The target was 3-phospho-D-glycerate guanylyltransferase: MTGWRAIIPLNLGRERKTRLAGRLSASEREHLVEAMALHVINQLRAAPSVAEVRVLSPAKPGFSGVQWLKDTGDGLNQELARVLGGERVLVIHADLPLLAANEVEALLREAVDAGAAIAPDRLGTGTNALALTQATSFVPAFGEGSFARHRALLPNAALVERPGLQIDVDTPEDLELALKSGATSIACPI

The starting design was a 63-residue minibinder: SERIRRRYPGRSKEEEEQVMRSLGNFYKLLQPVLLRSPSAESREEKLEEARRILEVFEDVLFG

Folding the sequences together gives this model.
């Protein structure tokens, strides 16, 4: 039974998580990011279709049960392009504190059926997860506006919208401003 | 769960229950990570840091 290889890009650097920047110290943000990454790793390892979890990061992570892929500083998409090759590759972000293993399974089933699956963020502008049954020579296009770019690269990909795949803790500065004005969070302004 | 319904309306009851379960699972991981923090010097400082982080996290996610 051939399983999926999950890759989690993780940069425990200084330039992260703008939504948290005015509220938490850099050290506090790193601890929260570590906890979210551990949660995502645990959910991936609990998903039966996931055979391997790899962390793409500049320094070797302290997590057990993962393979380290060294991030050499060439930029997220270039780093991913070097490691995605082959079959059944899942790229998924670390900042998904509400992720559940059954949502990972749902995403992977849709990818098998359609050849690829995309999990947009809650705003529908970015990409929180990307599952490819065939990733040979694929160059991902993560970053601001990546949902539209991935849709263009993978026009037949399934779109998977599940709470734990949509809700992340990495929002633009606009969310921080909205919170100061008494508005609700970026994920669901209510 | 009231905050979840207010923040994320239109979710099915099943989805709301999954969100609550996922949040509980995350909190079980968050506490030990925060208590192992090398940036805090004492257990009291680690607990206060954990409290601050949790309050901000919940406000960002559900406020």
């Amino acid at each position: 039974m051939t399983g999926w290889r999950a890759i989690i890009p993780l940069n425990l650097g200084r330039e992260r998580k703008t939504r948290l920047a005015g509220r938490l110290s850099a050290s506090e943000r790193e601890h929260l990011v570590e906890a979210m990454a551990l949660h995502v790793i645990n959910q991936l390892r609990a998903a039966p279709s996931v055979a391997e979890v790899r962390v793409l990061s500049p320094a070797k992570p302290g997590f057990s049960g993962v393979q380290w892929l060294k991030d050499t500083g060439d930029g997220l998409n270039q780093e991913l392009a070097r490691v995605l090759g082959g079959e059944r590759v899942l790229v998924i972000h670390a900042d998904l504190p509400l992720l559940a293993a059954n949502e990972v399974e749902a995403l992977l089933r849709e990818a098998v059926d359609a050849g690829a699956a995309i999990a947009p963020d809650r705003l529908g502008t970015g990409t929180n997860a990307l599952a490819l049954t065939q990733a040979t020579s694929f160059v991902p296009a993560f970053g601001e506006g990546s949902f539209a770019r991935h849709r263009a690269l993978l026009p037949n990909a399934a779109l998977v919208e599940r709470p734990g795949l949509q809700i992340d803790v990495d929002t633009p500065e606009d969310l921080e401003l909205a919170l100061k004005s008494g508005a609700t969070s970026i994920a669901c302004p209510i | 769960s009231e905050r979840i319904r207010r923040r994320y309306p239109g979710r099915s009851k099943e989805e709301e229950e999954q969100v609550m379960r996922s949040l509980g699972n995350f909190y079980k991981l968050l506490q030990p990570v925060l208590l192992r923090s090398p940036s805090a010097e004492s257990r009291e400082e680690k607990l206060e840091e954990a409290r601050r982080i949790l309050e901000v996290f919940e406000d960002v996610l559900f406020g």

The site combined a nonpolar patch, including target Leu32, Ala35, Met36, Pro97 and Leu98, with polar neighbours such as Arg23, Glu28, His31 and His39. The binder engaged it mainly through its second and third helices. All structures and binding effects described here came from computation, not experiment.

## Trial 1: Q18N

Q18N was predicted to impair binding relative to the start. Binder Gln18, on helix 2, had touched target Ala100 and hydrogen-bonded to Asn102 and Glu103. Asparagine holds the same amide one methylene closer to the backbone and may have fallen short, although no reliable pose was available to confirm this.

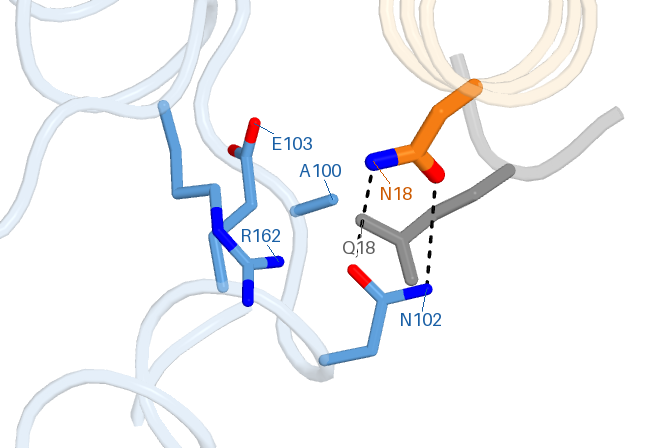
Q18N near target Ala100, Asn102 and Glu103, with the old side chain gray, the new one orange and target residues blue. Dashes in these pictures mark polar contacts in a single prediction; the text goes by what most predictions agree on, which may be fewer bonds.

## Trial 2: F57A

With F57A, predicted affinity decreased sharply. Binder Phe57, on helix 3, had rested against target Leu32, Pro97 and Val169. The variant could not be placed with confidence, plausibly because a methyl group left too much of that nonpolar surface uncovered.

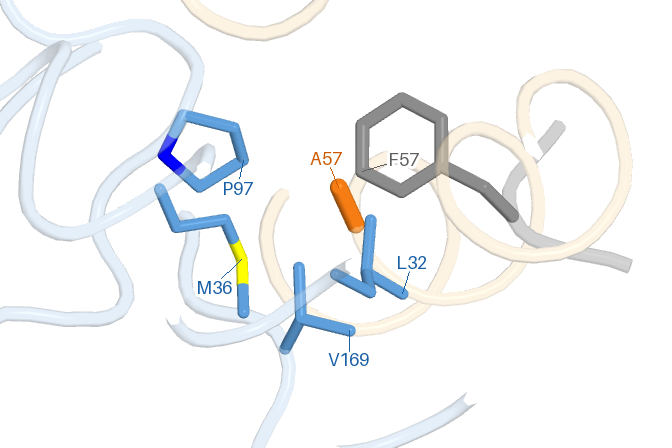
F57A laid onto the earlier pose, with target Leu32, Pro97 and Val169.

## Trial 3: E49D

E49D ranked lower than the start. On helix 3, binder Glu49 had hydrogen-bonded to target His31 while lying against the like-charged Glu28. The variant's pose was uncertain, but aspartate may have kept the repulsion while losing the reach needed for useful contacts.

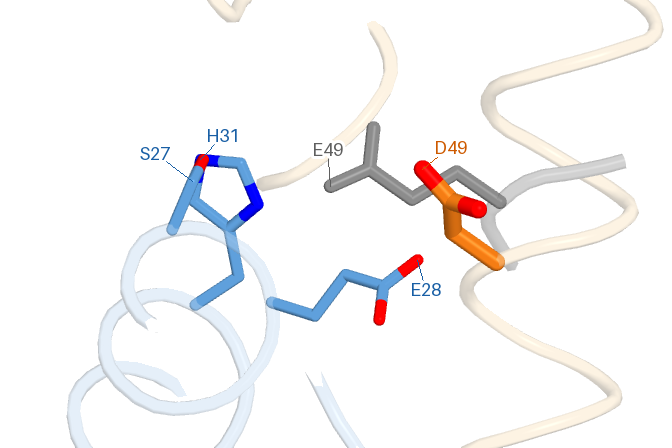
E49D superimposed on the earlier pose, with target Glu28 and His31.

## Trial 4: R7H

R7H was predicted to be deleterious, leaving the start as the running best. Binder Arg7, on helix 1, had only grazed target Arg122, and the variant gave no dependable pose. So marginal a contact did not explain the loss.

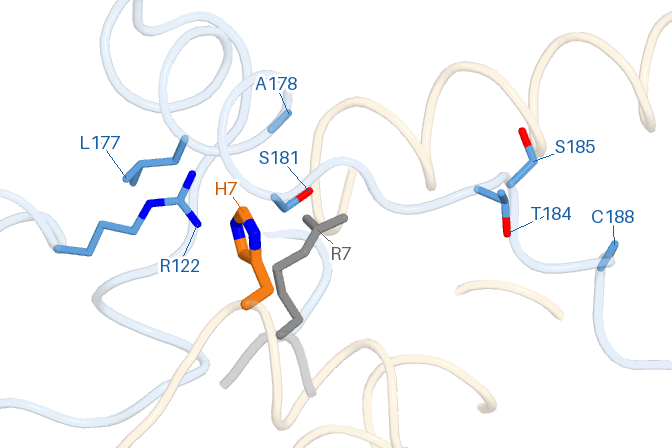
R7H with target residues including Arg122, Ser181 and Thr184.

## Trial 5: L29D and L34V

Together, L29D and L34V were predicted to improve binding greatly, and the variant became the running best. On helix 2, binder Asp29 kept the leucine's contacts with target Leu38 and His39 and added hydrogen bonds to His39 and Asn42. Binder Val34 touched target His31, as Leu34 had, and binder Arg36 gained a salt bridge to target Glu34. A carboxylate can accept hydrogen bonds that leucine cannot, which suggested a reason for the gain, but neither change was tested alone.

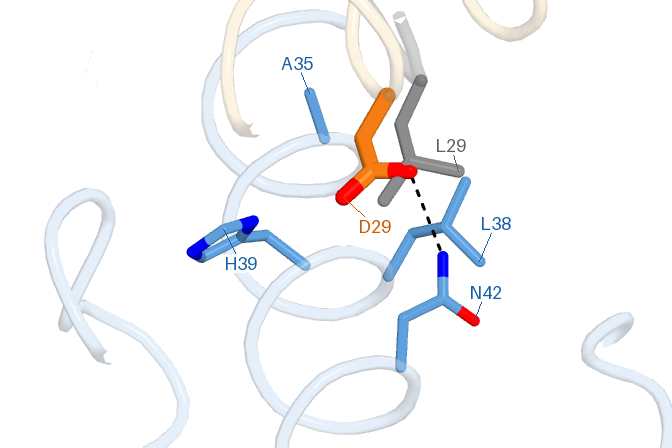
L29D beside target Leu38, His39 and Asn42.

## Trial 6: F57L

F57L ranked far higher and was carried forward. In the running best, binder Phe57 had touched target Pro97 and Val169; Leu57 touched only Pro97, and the pose shifted. These contacts alone did not explain the gain. Taken with the alanine result, it suggested that the position needed nonpolar bulk, but that a smaller, more flexible side chain let the helix settle better than a ring did.

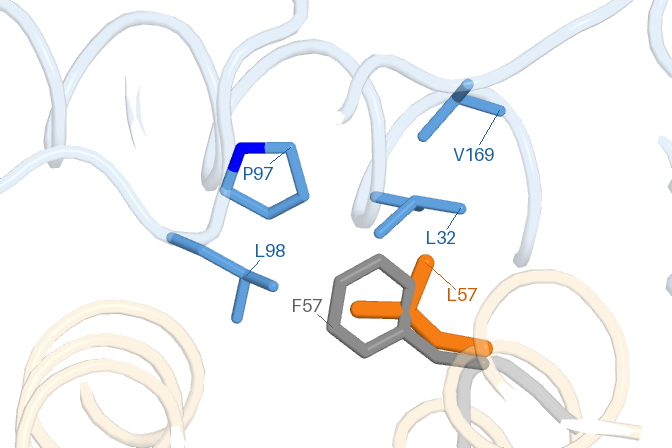
F57L among target Leu32, Pro97, Leu98 and Val169.

## Trial 7: V56Q and V60I

The combination of V56Q and V60I was predicted to be neutral and was not kept. On helix 3, binder Gln56 stayed against target Leu24 and replaced the valine's packing against Arg23 with a hydrogen bond. Binder Ile60 met target Arg23 and Leu175, whereas Val60 had met Arg19 and Leu20. Binder Arg52 also gained a hydrogen bond to the backbone of target Arg23, but gains and losses apparently balanced.

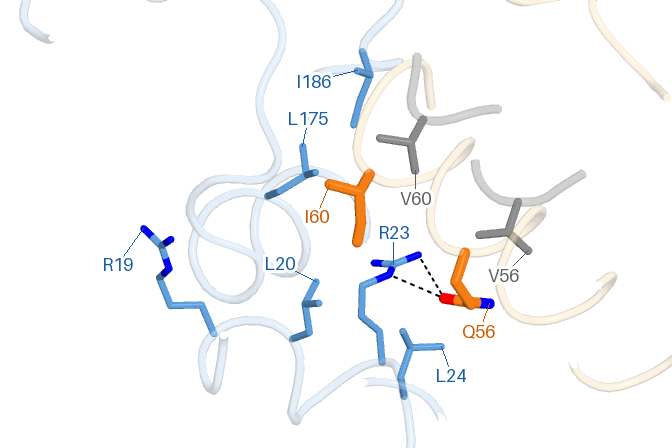
V56Q and V60I with target Arg19, Leu20, Arg23, Leu24 and Leu175.

## Trial 8: F26H

F26H was predicted to be strongly deleterious. Binder Phe26, on helix 2, had nestled among target Leu32, Ala35, Met36, His39 and Pro97. No trustworthy pose emerged for the variant. Histidine is also aromatic, but its smaller, polar ring was probably a poor match for these largely hydrophobic surroundings.

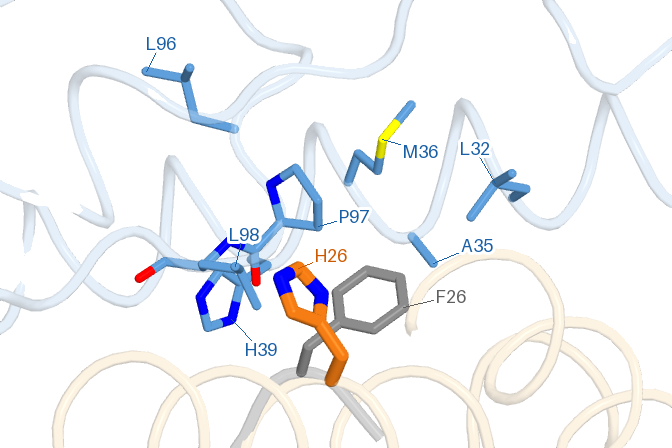
F26H laid onto the earlier pose, with target Leu32, Ala35, Met36, His39 and Pro97.

## Trial 9: E49R

E49R left predicted affinity about the same, so Glu49 stayed. Binder Arg49 still touched target Glu28, without the like-charge pairing, but lost the hydrogen bond to His31. Binder Ile53 gained contact with target Leu24. Since reversing the charge was tolerated and shortening to aspartate was not, length may have mattered more than charge here.

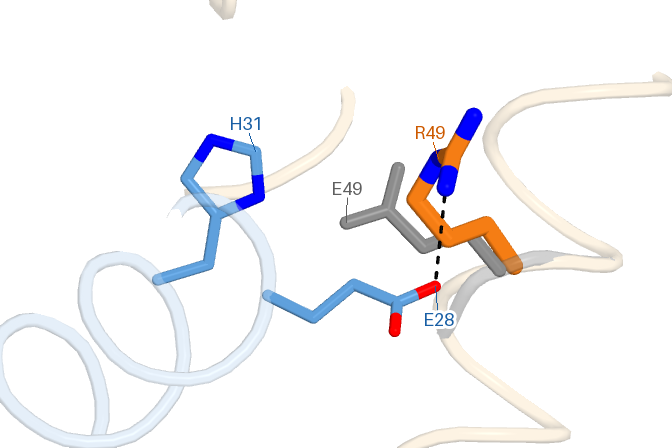
E49R beside target Glu28 and His31.

## Trial 10: I53H

I53H ranked far lower than the running best. Binder Ile53, on helix 3, had lain against target Glu28 and Leu32, and the variant's placement was unresolved. A flat, polar imidazole presumably could not reproduce the fit of a branched hydrocarbon against the target leucine.

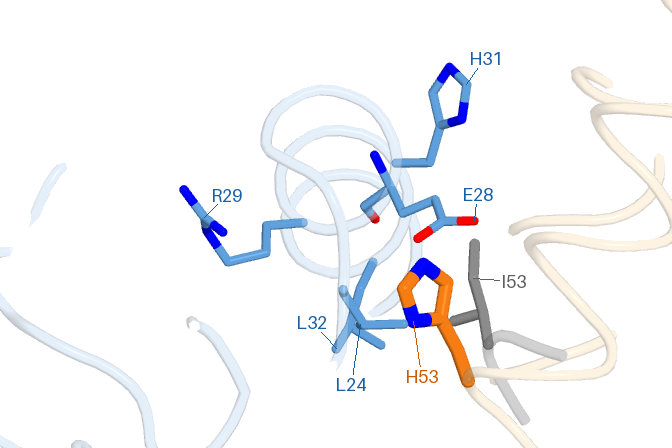
I53H overlaid on the earlier pose, with target Leu24, Glu28 and Leu32.

## Trial 11: D29L and V33Y

Predicted affinity decreased greatly with D29L and V33Y. Binder Leu29 touched target Ala35, Leu38 and His39 but gave up the hydrogen bonds to His39 and Asn42. One turn along helix 2, Tyr33 hydrogen-bonded to target Glu34 and reached Leu38, losing the valine's contacts with His31 and Ala35. Binder Leu30 and Val34 lost contacts too. The bulky ring may have disturbed the helix's fit, though the two changes could not be separated.

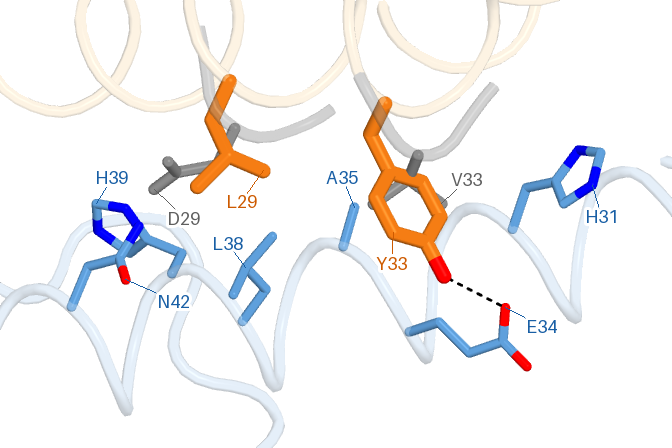
D29L and V33Y with target His31, Glu34, Leu38, His39 and Asn42.

## Trial 12: R7Q and D29L

R7Q with D29L was predicted to impair binding. Binder Arg7 had sat near the like charges of target Arg19 and Arg122, whereas Gln7 made no lasting contact. Binder Leu29 again lacked the hydrogen bonds to target His39 and Asn42, and binder Gln18 lost its bond to target Asn102, as in trial 11. Both trials were consistent with a preference for Asp29, but neither isolated it.

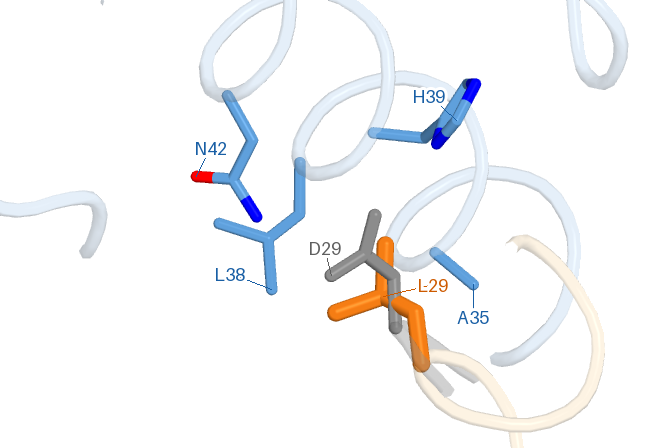
D29L beside target Leu38, His39 and Asn42.

## Trial 13: F26D and V56K

The variant carrying F26D and V56K ranked far lower. It could not be positioned reliably. Both changes put charges in place of nonpolar binder residues: Phe26 in the patch around target Leu32, Met36 and Pro97, and Val56 against target Arg23 and Leu24. Burying a carboxylate or bringing lysine near arginine could each have been costly.

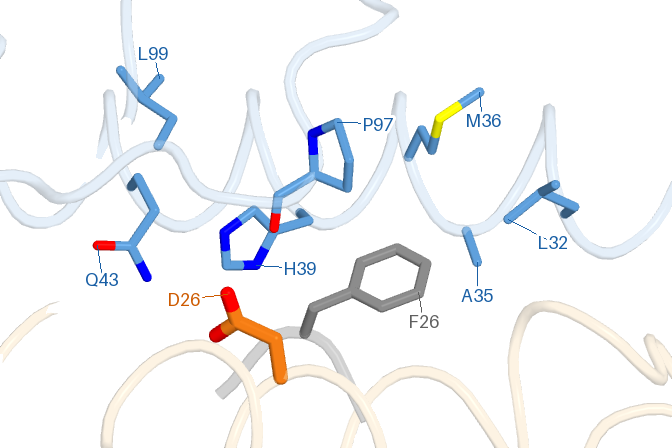
F26D laid onto the earlier pose, with target Leu32, Met36, His39 and Pro97.

## Trial 14: Y8R

Y8R was predicted to be neutral and was set aside. Tyr8, in the binder's first loop, had leaned on target Arg122 and Ile167, while Arg8 found no steady partner. Binder Arg11 lost its hydrogen bond to target Gln166. Perhaps in compensation, binder Arg7 no longer lay near target Arg122, and binder Arg52 bonded to the backbone of target Arg23.

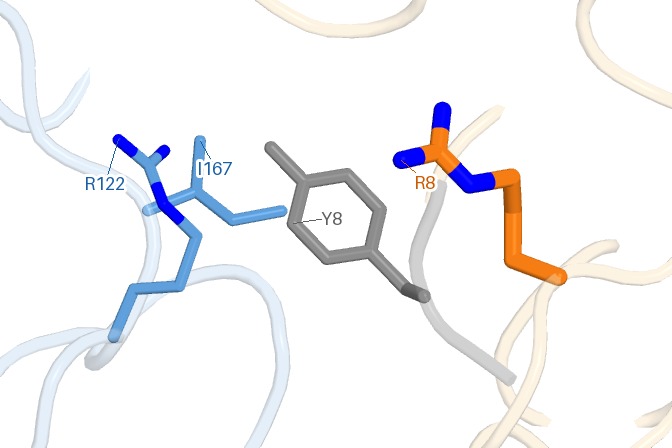
Y8R with target Arg122 and Ile167.

## Trial 15: E49H and F62V

E49H and F62V together decreased predicted affinity. Binder Glu49 had engaged target Glu28 and His31, and binder Phe62, near the end of helix 3, had covered target Leu98. Neither replacement held a contact. The pose shifted, parting binder Glu15 from target Pro163 and binder Val60 from target Leu20. Either change may have loosened helix 3.

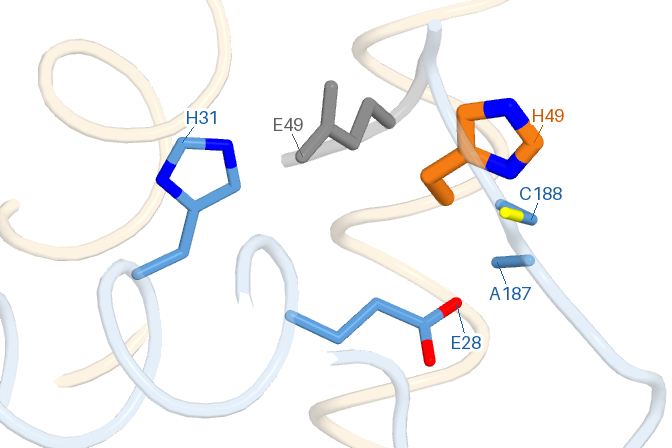
E49H with target residues including Glu28 and His31.

## Trial 16: S22Y and L61V

S22Y with L61V was predicted to impair binding severely. Binder Ser22, on helix 2, had hydrogen-bonded to the backbone of target Leu98; Tyr22 lost that bond and lay across Pro97, Leu98 and Leu179. On helix 3, Val61 exchanged the leucine's contacts with target Leu98 and Ile167 for Leu179. The binder shifted and its first loop lost contacts. Crowding by tyrosine or the shorter reach of valine could have been responsible.

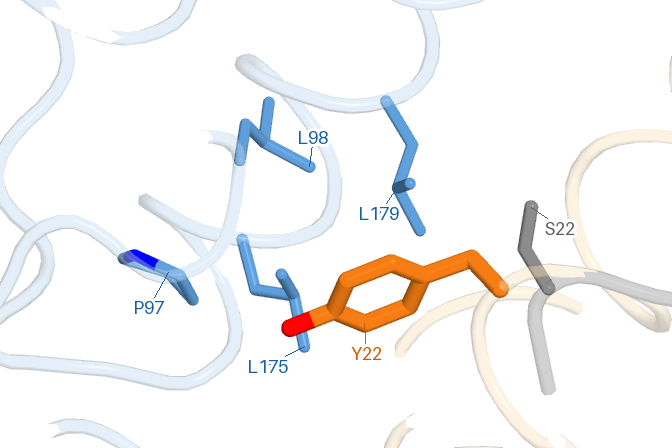
S22Y with the old binder laid onto the new pose, near target Pro97, Leu98 and Leu179.

## Trial 17: Y8F and E49R

Y8F plus E49R ranked about level with the running best and was not adopted. Binder Phe8 preserved the contacts with target Arg122 and Ile167, suggesting that they did not need the tyrosine hydroxyl. Binder Arg49 again lacked the bond to target His31, but this time formed a salt bridge with Glu28. Surface ion pairs often yield little, because both partners must shed water.

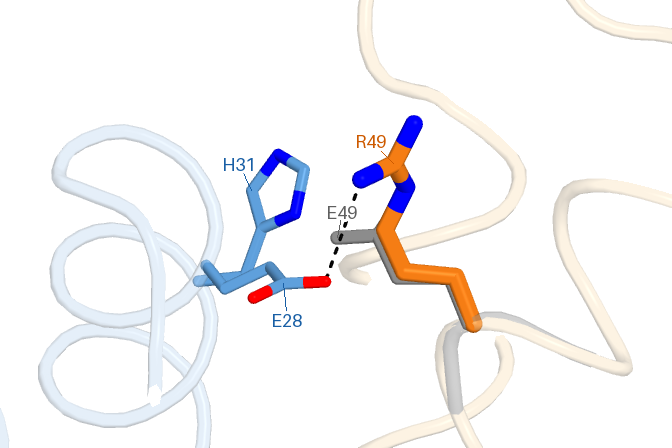
E49R near target Glu28 and His31.

## Trial 18: R11I

R11I was predicted to be beneficial and entered the running best. In the binder's first loop, Arg11 had touched target Pro163 and hydrogen-bonded to Gln166. Ile11 instead met target Ile190, while binder Val60 lost contact with target Leu20. Burying nonpolar surface between the isoleucines may have been worth more than a hydrogen bond for which water could compete.

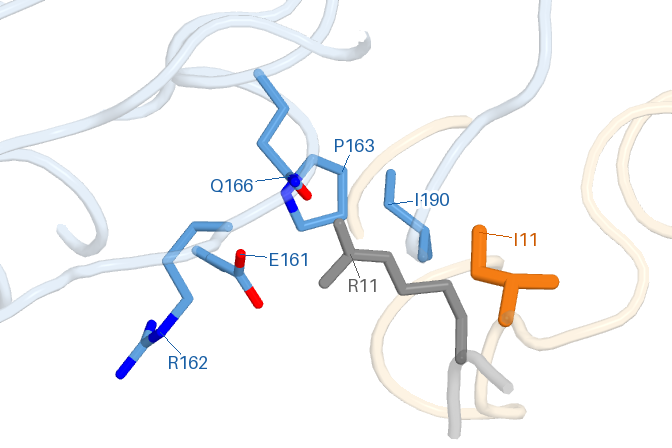
R11I with target Pro163, Gln166 and Ile190.

## The resulting design

The best design overall carried R11I, L29D, L34V and F57L: SERIRRRYPGISKEEEEQVMRSLGNFYKDLQPVVLRSPSAESREEKLEEARRILEVLEDVLFG

It ranked far higher than the start, and its interface was predicted with confidence.

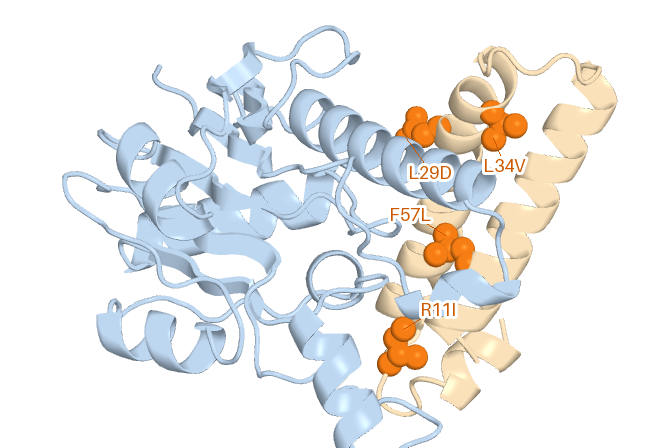
The final complex, with the target pale blue, the binder pale orange and side chains that differ from the start as orange spheres.

The predictions favored a closely fitted nonpolar center, with binder Phe26, Ile53 and Leu57 covering the patch around target Leu32 and Pro97. Leucine suited position 57 better than phenylalanine, and alanine suited it least. Around this center, the favored binder had Gln18 reaching target Asn102 and Ile11 meeting target Ile190. On the evidence of paired changes only, the predictions also favored a hydrogen-bond acceptor at binder position 29, facing target His39 and Asn42, small residues at 22 and 33, and large nonpolar ones at 61 and 62.

They disfavored polar side chains at binder positions 26 and 53, shortening at 18 and 49, and, for unclear reasons, histidine at 7. Positions 8 and 49 both tolerated arginine, while variants that added polar bonds to target Arg23 or Glu28 brought no predicted advantage.